Target, an acireductone dioxygenase: MASVQIFNDEITTDDLPKIRLFLENQGIAFGTFTSNEVVKKLIVERSPSEEARKVMIEQFPSEIARFSQKSGYRADVVCFYPELSHLEFILNKFGSIHYHFEHEFWYFIDGAARFGFCGKEGTKFEVTVNAGEFLQVPEGIWQWFSLTPEKVMKAIRFFYTDHLVQPRMPVIL

Starting binder, a nanobody (VHH): QVQLVESGGGLVQAGGSLRLSCAASGSIDLFLLMGWYRQAPGKQRELVAAIFDNGRLNYADSVKGRFTLSRDNAKNTVYLQMNSLKPEDTAVYYCNVLVYKRYWGQGTQVTVSS

The site on the target comprised a helical face (P17, K18, L21, F22, N25), neighboring strand residues (I6, E10, I11, T13, T123) and the loop residue D9. Numbering is sequential along each chain and follows no antibody scheme. All structures and binding effects were computed, not measured, and may be mistaken.

The first candidate carried F31V in CDR1. Binder F31 made a backbone hydrogen bond to target K18. Predicted affinity was lower than that of the parent, meaning the best design so far, and the mutation was dropped. The candidate could not be placed reliably on the target. A backbone bond should be available to either residue, so the contacts did not explain the loss.

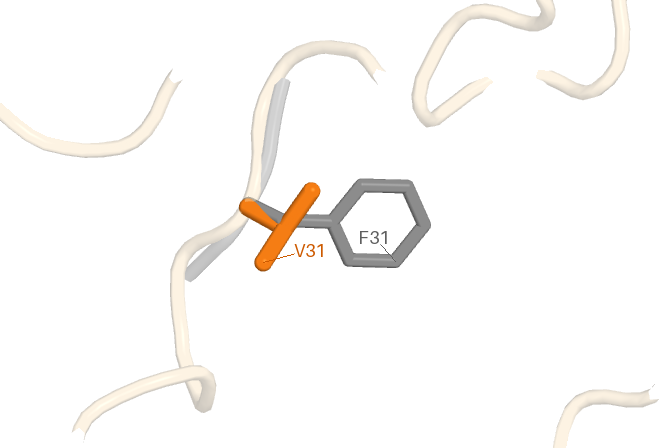
Close-up of F31V, with the old side chain gray and the new one orange; target residues, blue in close-ups, are too distant to be drawn here. Throughout, dashed lines are the polar contacts of just the one model drawn; the text goes by what most predictions agree on, which may be fewer bonds.

R102A, in CDR3, replaced an arginine that formed a salt bridge with target D9. The mutation was predicted to be damaging and was not kept. No dependable binding geometry emerged, plausibly because alanine left the D9 carboxylate without its positive partner.

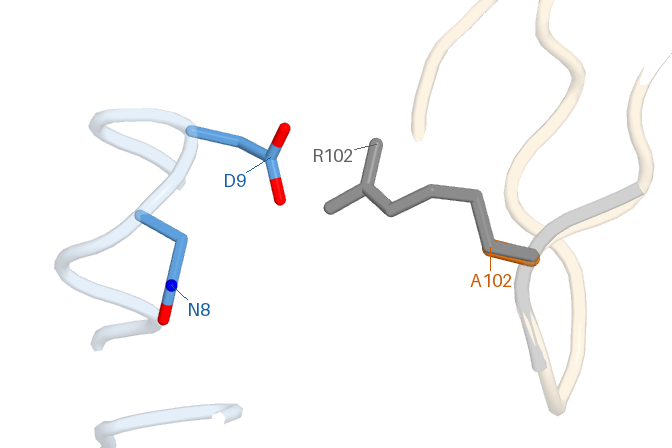
R102A laid onto the parent's pose, with target N8 and D9.

Binder Y100, also in CDR3, rested against target L21 and N25 and bonded through its backbone to N25; Y100F deleted its hydroxyl. This candidate was a poorer predicted binder, and the parent stood. Its placement was uncertain, and the parent's contacts offered no specific role for the hydroxyl.

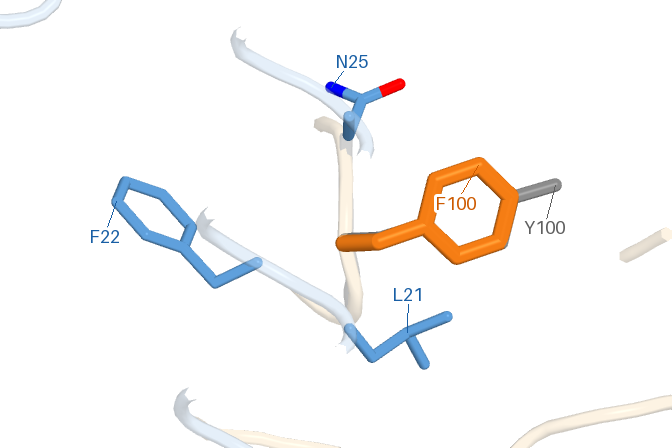
Y100F with target L21, F22 and N25.

F31W put a larger ring at the position whose backbone bonded to target K18. The result was a predicted gain, and this candidate became the parent. W31 made the same backbone bond and no new contact. Since valine had fared worse and tryptophan better, a large aromatic residue may have helped indirectly, by supporting the shape of CDR1.

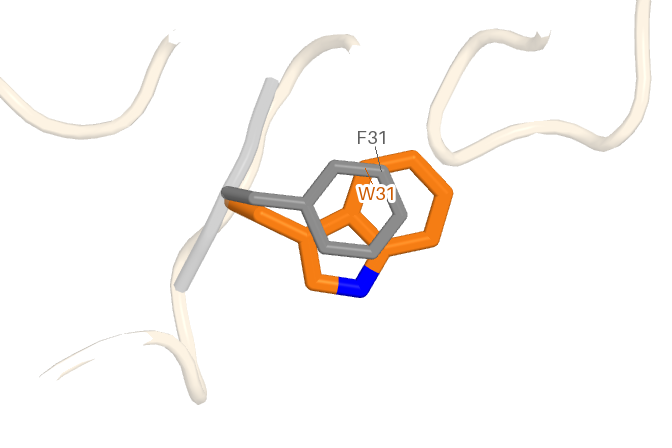
F31W, with no target residue near enough to be drawn.

The next candidate combined Y100F with K101L. In the parent, Y100 lay on target L21 and N25, with its backbone bond to N25, while K101 only grazed N25. Predicted affinity was much lower, and the pair was discarded. No reliable complex was obtained. Y100F had been unfavorable alone in the earlier parent, but the share due to K101L could not be isolated.

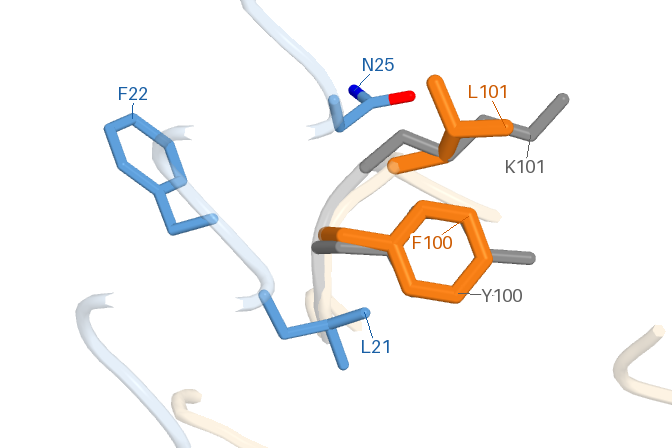
Y100F and K101L with target L21, F22 and N25.

L30D introduced a carboxylate in CDR1, where the parent's leucine nestled against target P17, K18 and L21. It brought a large predicted loss and was rejected. The binder had no well-defined position. A nearby lysine might seem to invite an acid, but this patch probably offered mostly nonpolar surface, including the hydrocarbon stem of K18.

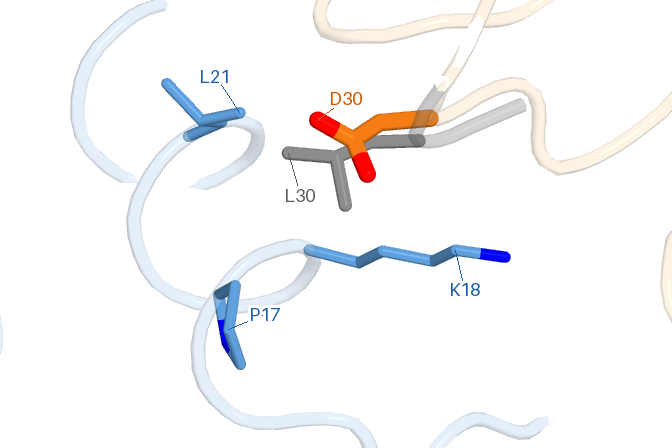
L30D with target P17, K18 and L21.

K101G removed the binder side chain at a position that just brushed target N25. The mutation was predicted to be tolerated, with no clear benefit, so K101 stayed. Glycine kept the same marginal contact, suggesting that the lysine contributed little to the interface.

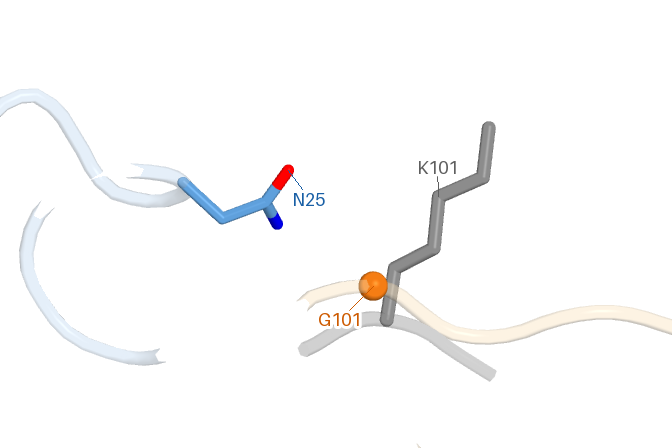
K101G with target N25.

With L30S, a small, neutral, polar residue replaced the leucine lying against target P17, K18 and L21. The candidate was a much poorer predicted binder and was set aside. It could not be positioned with confidence. Charge alone was thus unlikely to explain the aspartate result, as both mutations gave up nonpolar bulk.

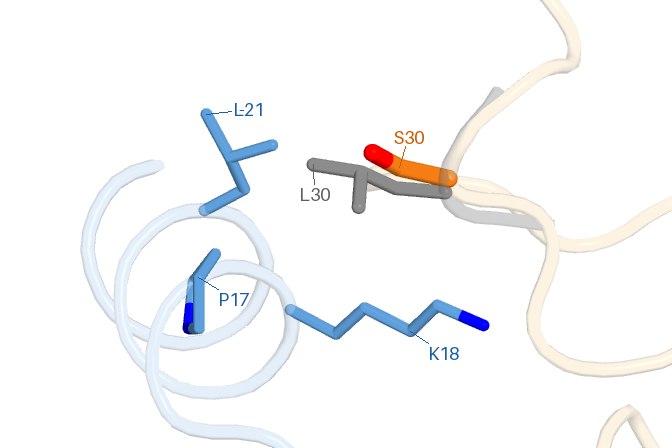
L30S with target P17, K18 and L21.

L30F offered a larger hydrophobic side chain to the leucine's target partners, P17, K18 and L21. It was predicted to be strongly damaging, and leucine was retained. Again the bound arrangement was unresolved. The three replacements suggested that shape mattered as well as hydrophobicity, with a rigid ring fitting less well than branched leucine.

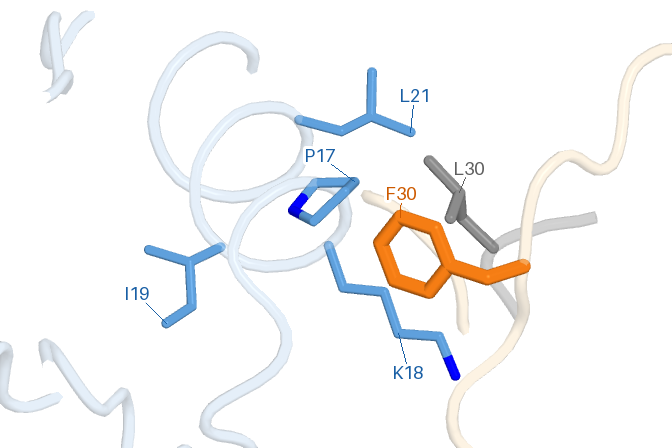
L30F laid onto the parent's pose, with target P17, K18, I19 and L21.

L33F in CDR1 was paired with V99A in CDR3. Binder L33 sat against target D9 and I11, whereas binder V99 made only glancing contact with target L21. Predicted affinity fell sharply, and neither mutation was carried forward. The candidate lacked a trustworthy pose. Crowding at position 33 or lost support for CDR3 at position 99 could have been responsible, but the two could not be separated.

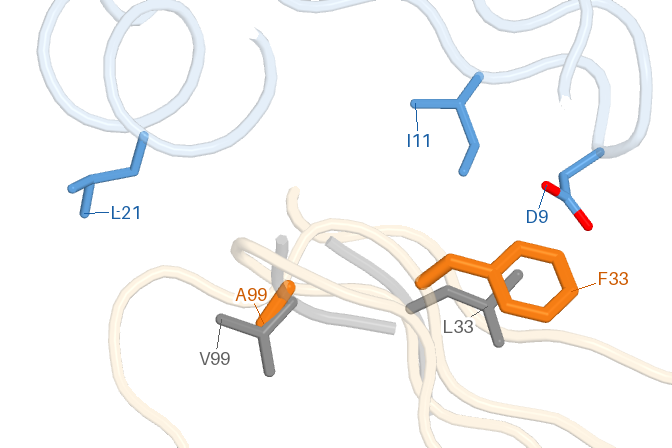
L33F and V99A with target D9, I11 and L21.

Y100R exchanged the ring resting on target L21 and N25 for a flexible, positively charged side chain. A large predicted loss followed, leaving the parent unchanged. No convincing placement was found, perhaps because arginine covered this uncharged patch of the helix poorly.

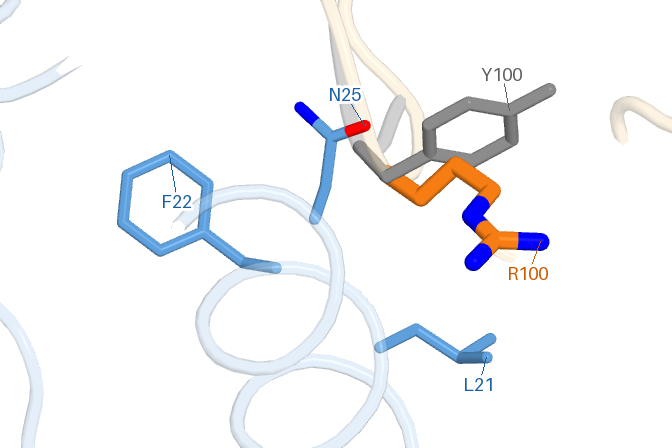
Y100R with target L21, F22 and N25.

L98Y enlarged a CDR3 residue that scarcely reached target I6, D9 and I11. This was predicted to be highly advantageous, and the new parent carried both W31 and Y98. The tyrosine packed against all three target residues, probably filling space that leucine had left open. Elsewhere, binder F52 gained contact with target E10, while the backbone bond from binder Y100 to target N25 was lost.

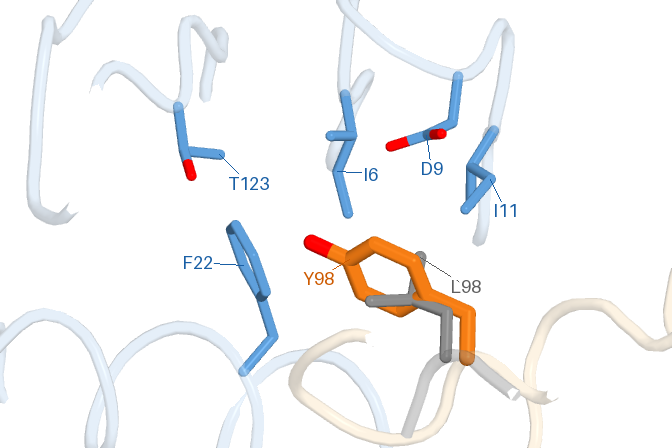
L98Y with target I6, D9, I11, F22 and T123.

Y100I substituted a branched aliphatic residue for the tyrosine, which still touched target L21 and N25. Predicted affinity was far lower, so Y100 remained. Isoleucine touched the same two residues, and the contacts alone did not explain the drop. With phenylalanine and arginine also disfavored, the position appeared to need both the flat ring and its polar tip.

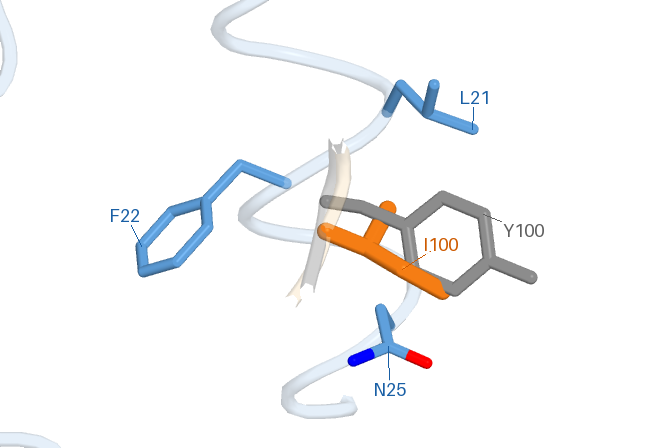
Y100I with target L21, F22 and N25.

L33M altered a binder leucine that, in this parent, lay against target I11. Predicted affinity was essentially unchanged, and L33 was kept. Methionine preserved the contact, as might be expected of a flexible nonpolar residue of similar size.

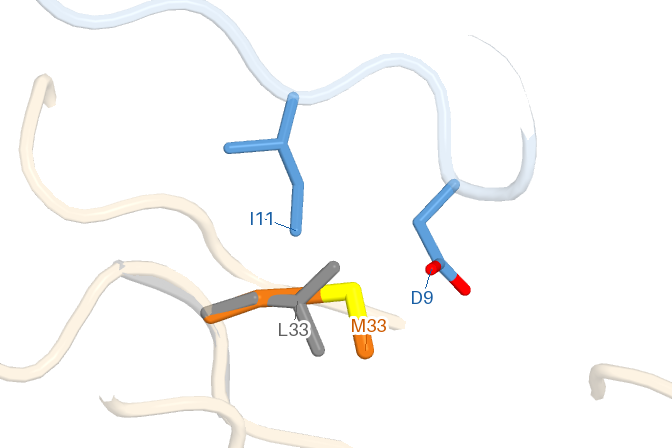
L33M with target D9 and I11.

F52Y in CDR2 was combined with R102K in CDR3. In the parent, F52 contacted target E10 and I11, and R102 formed the salt bridge with target D9. The candidate was a better predicted binder, and both mutations were adopted. Y52 kept the ring's contacts and added a hydrogen bond to the D9 backbone, while K102 maintained the salt bridge. Binder framework residue Y37 also regained a hydrogen bond to D9 seen in the starting design. The richer bonding around D9 was a plausible cause, although neither mutation could be credited alone.

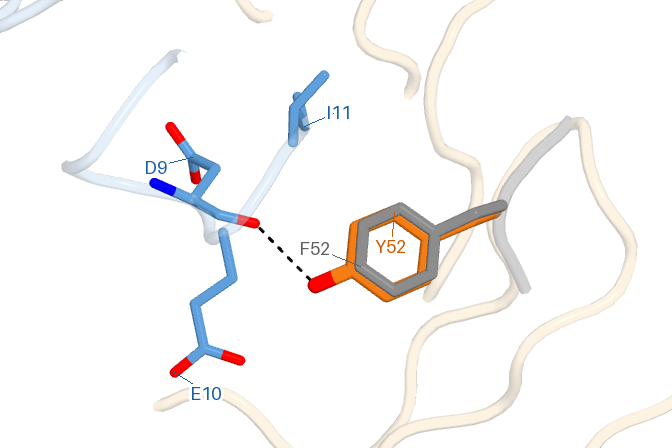
F52Y with target D9, E10 and I11.

The best design overall carried F31W, F52Y, L98Y and R102K. It was a far better predicted binder than the starting nanobody, with a confidently modelled interface.

Final binder: QVQLVESGGGLVQAGGSLRLSCAASGSIDLWLLMGWYRQAPGKQRELVAAIYDNGRLNYADSVKGRFTLSRDNAKNTVYLQMNSLKPEDTAVYYCNVYVYKKYWGQGTQVTVSS

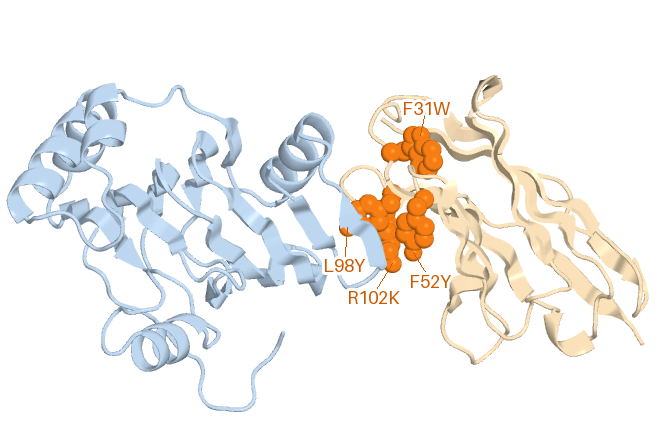
The whole final complex, with the target pale blue, the binder pale orange and the side chains that differ from the start as orange spheres.

On the target helix, the predictions favored binder L30 against P17, K18 and L21, and binder Y100 against L21 and N25. They also favored tryptophan at position 31, although only its backbone bonded to the target. Toward the strands, they favored tyrosine at 98 to reach target I6, D9 and I11, and accepted leucine or methionine at 33 against I11. Around target D9, the preferred arrangement had a positive residue at 102 and hydrogen bonds from binder Y37 and Y52. The modelled interface also included unvaried binder residues: L32 against target I11, T13 and K18, D53 salt-bridged to K18, and R56 and N58 hydrogen-bonded to E10. Position 101 tolerated glycine. The predictions disfavored aspartate, serine or phenylalanine at 30, valine at 31, alanine at 102, every replacement tried at 100, and the L33F and V99A pair.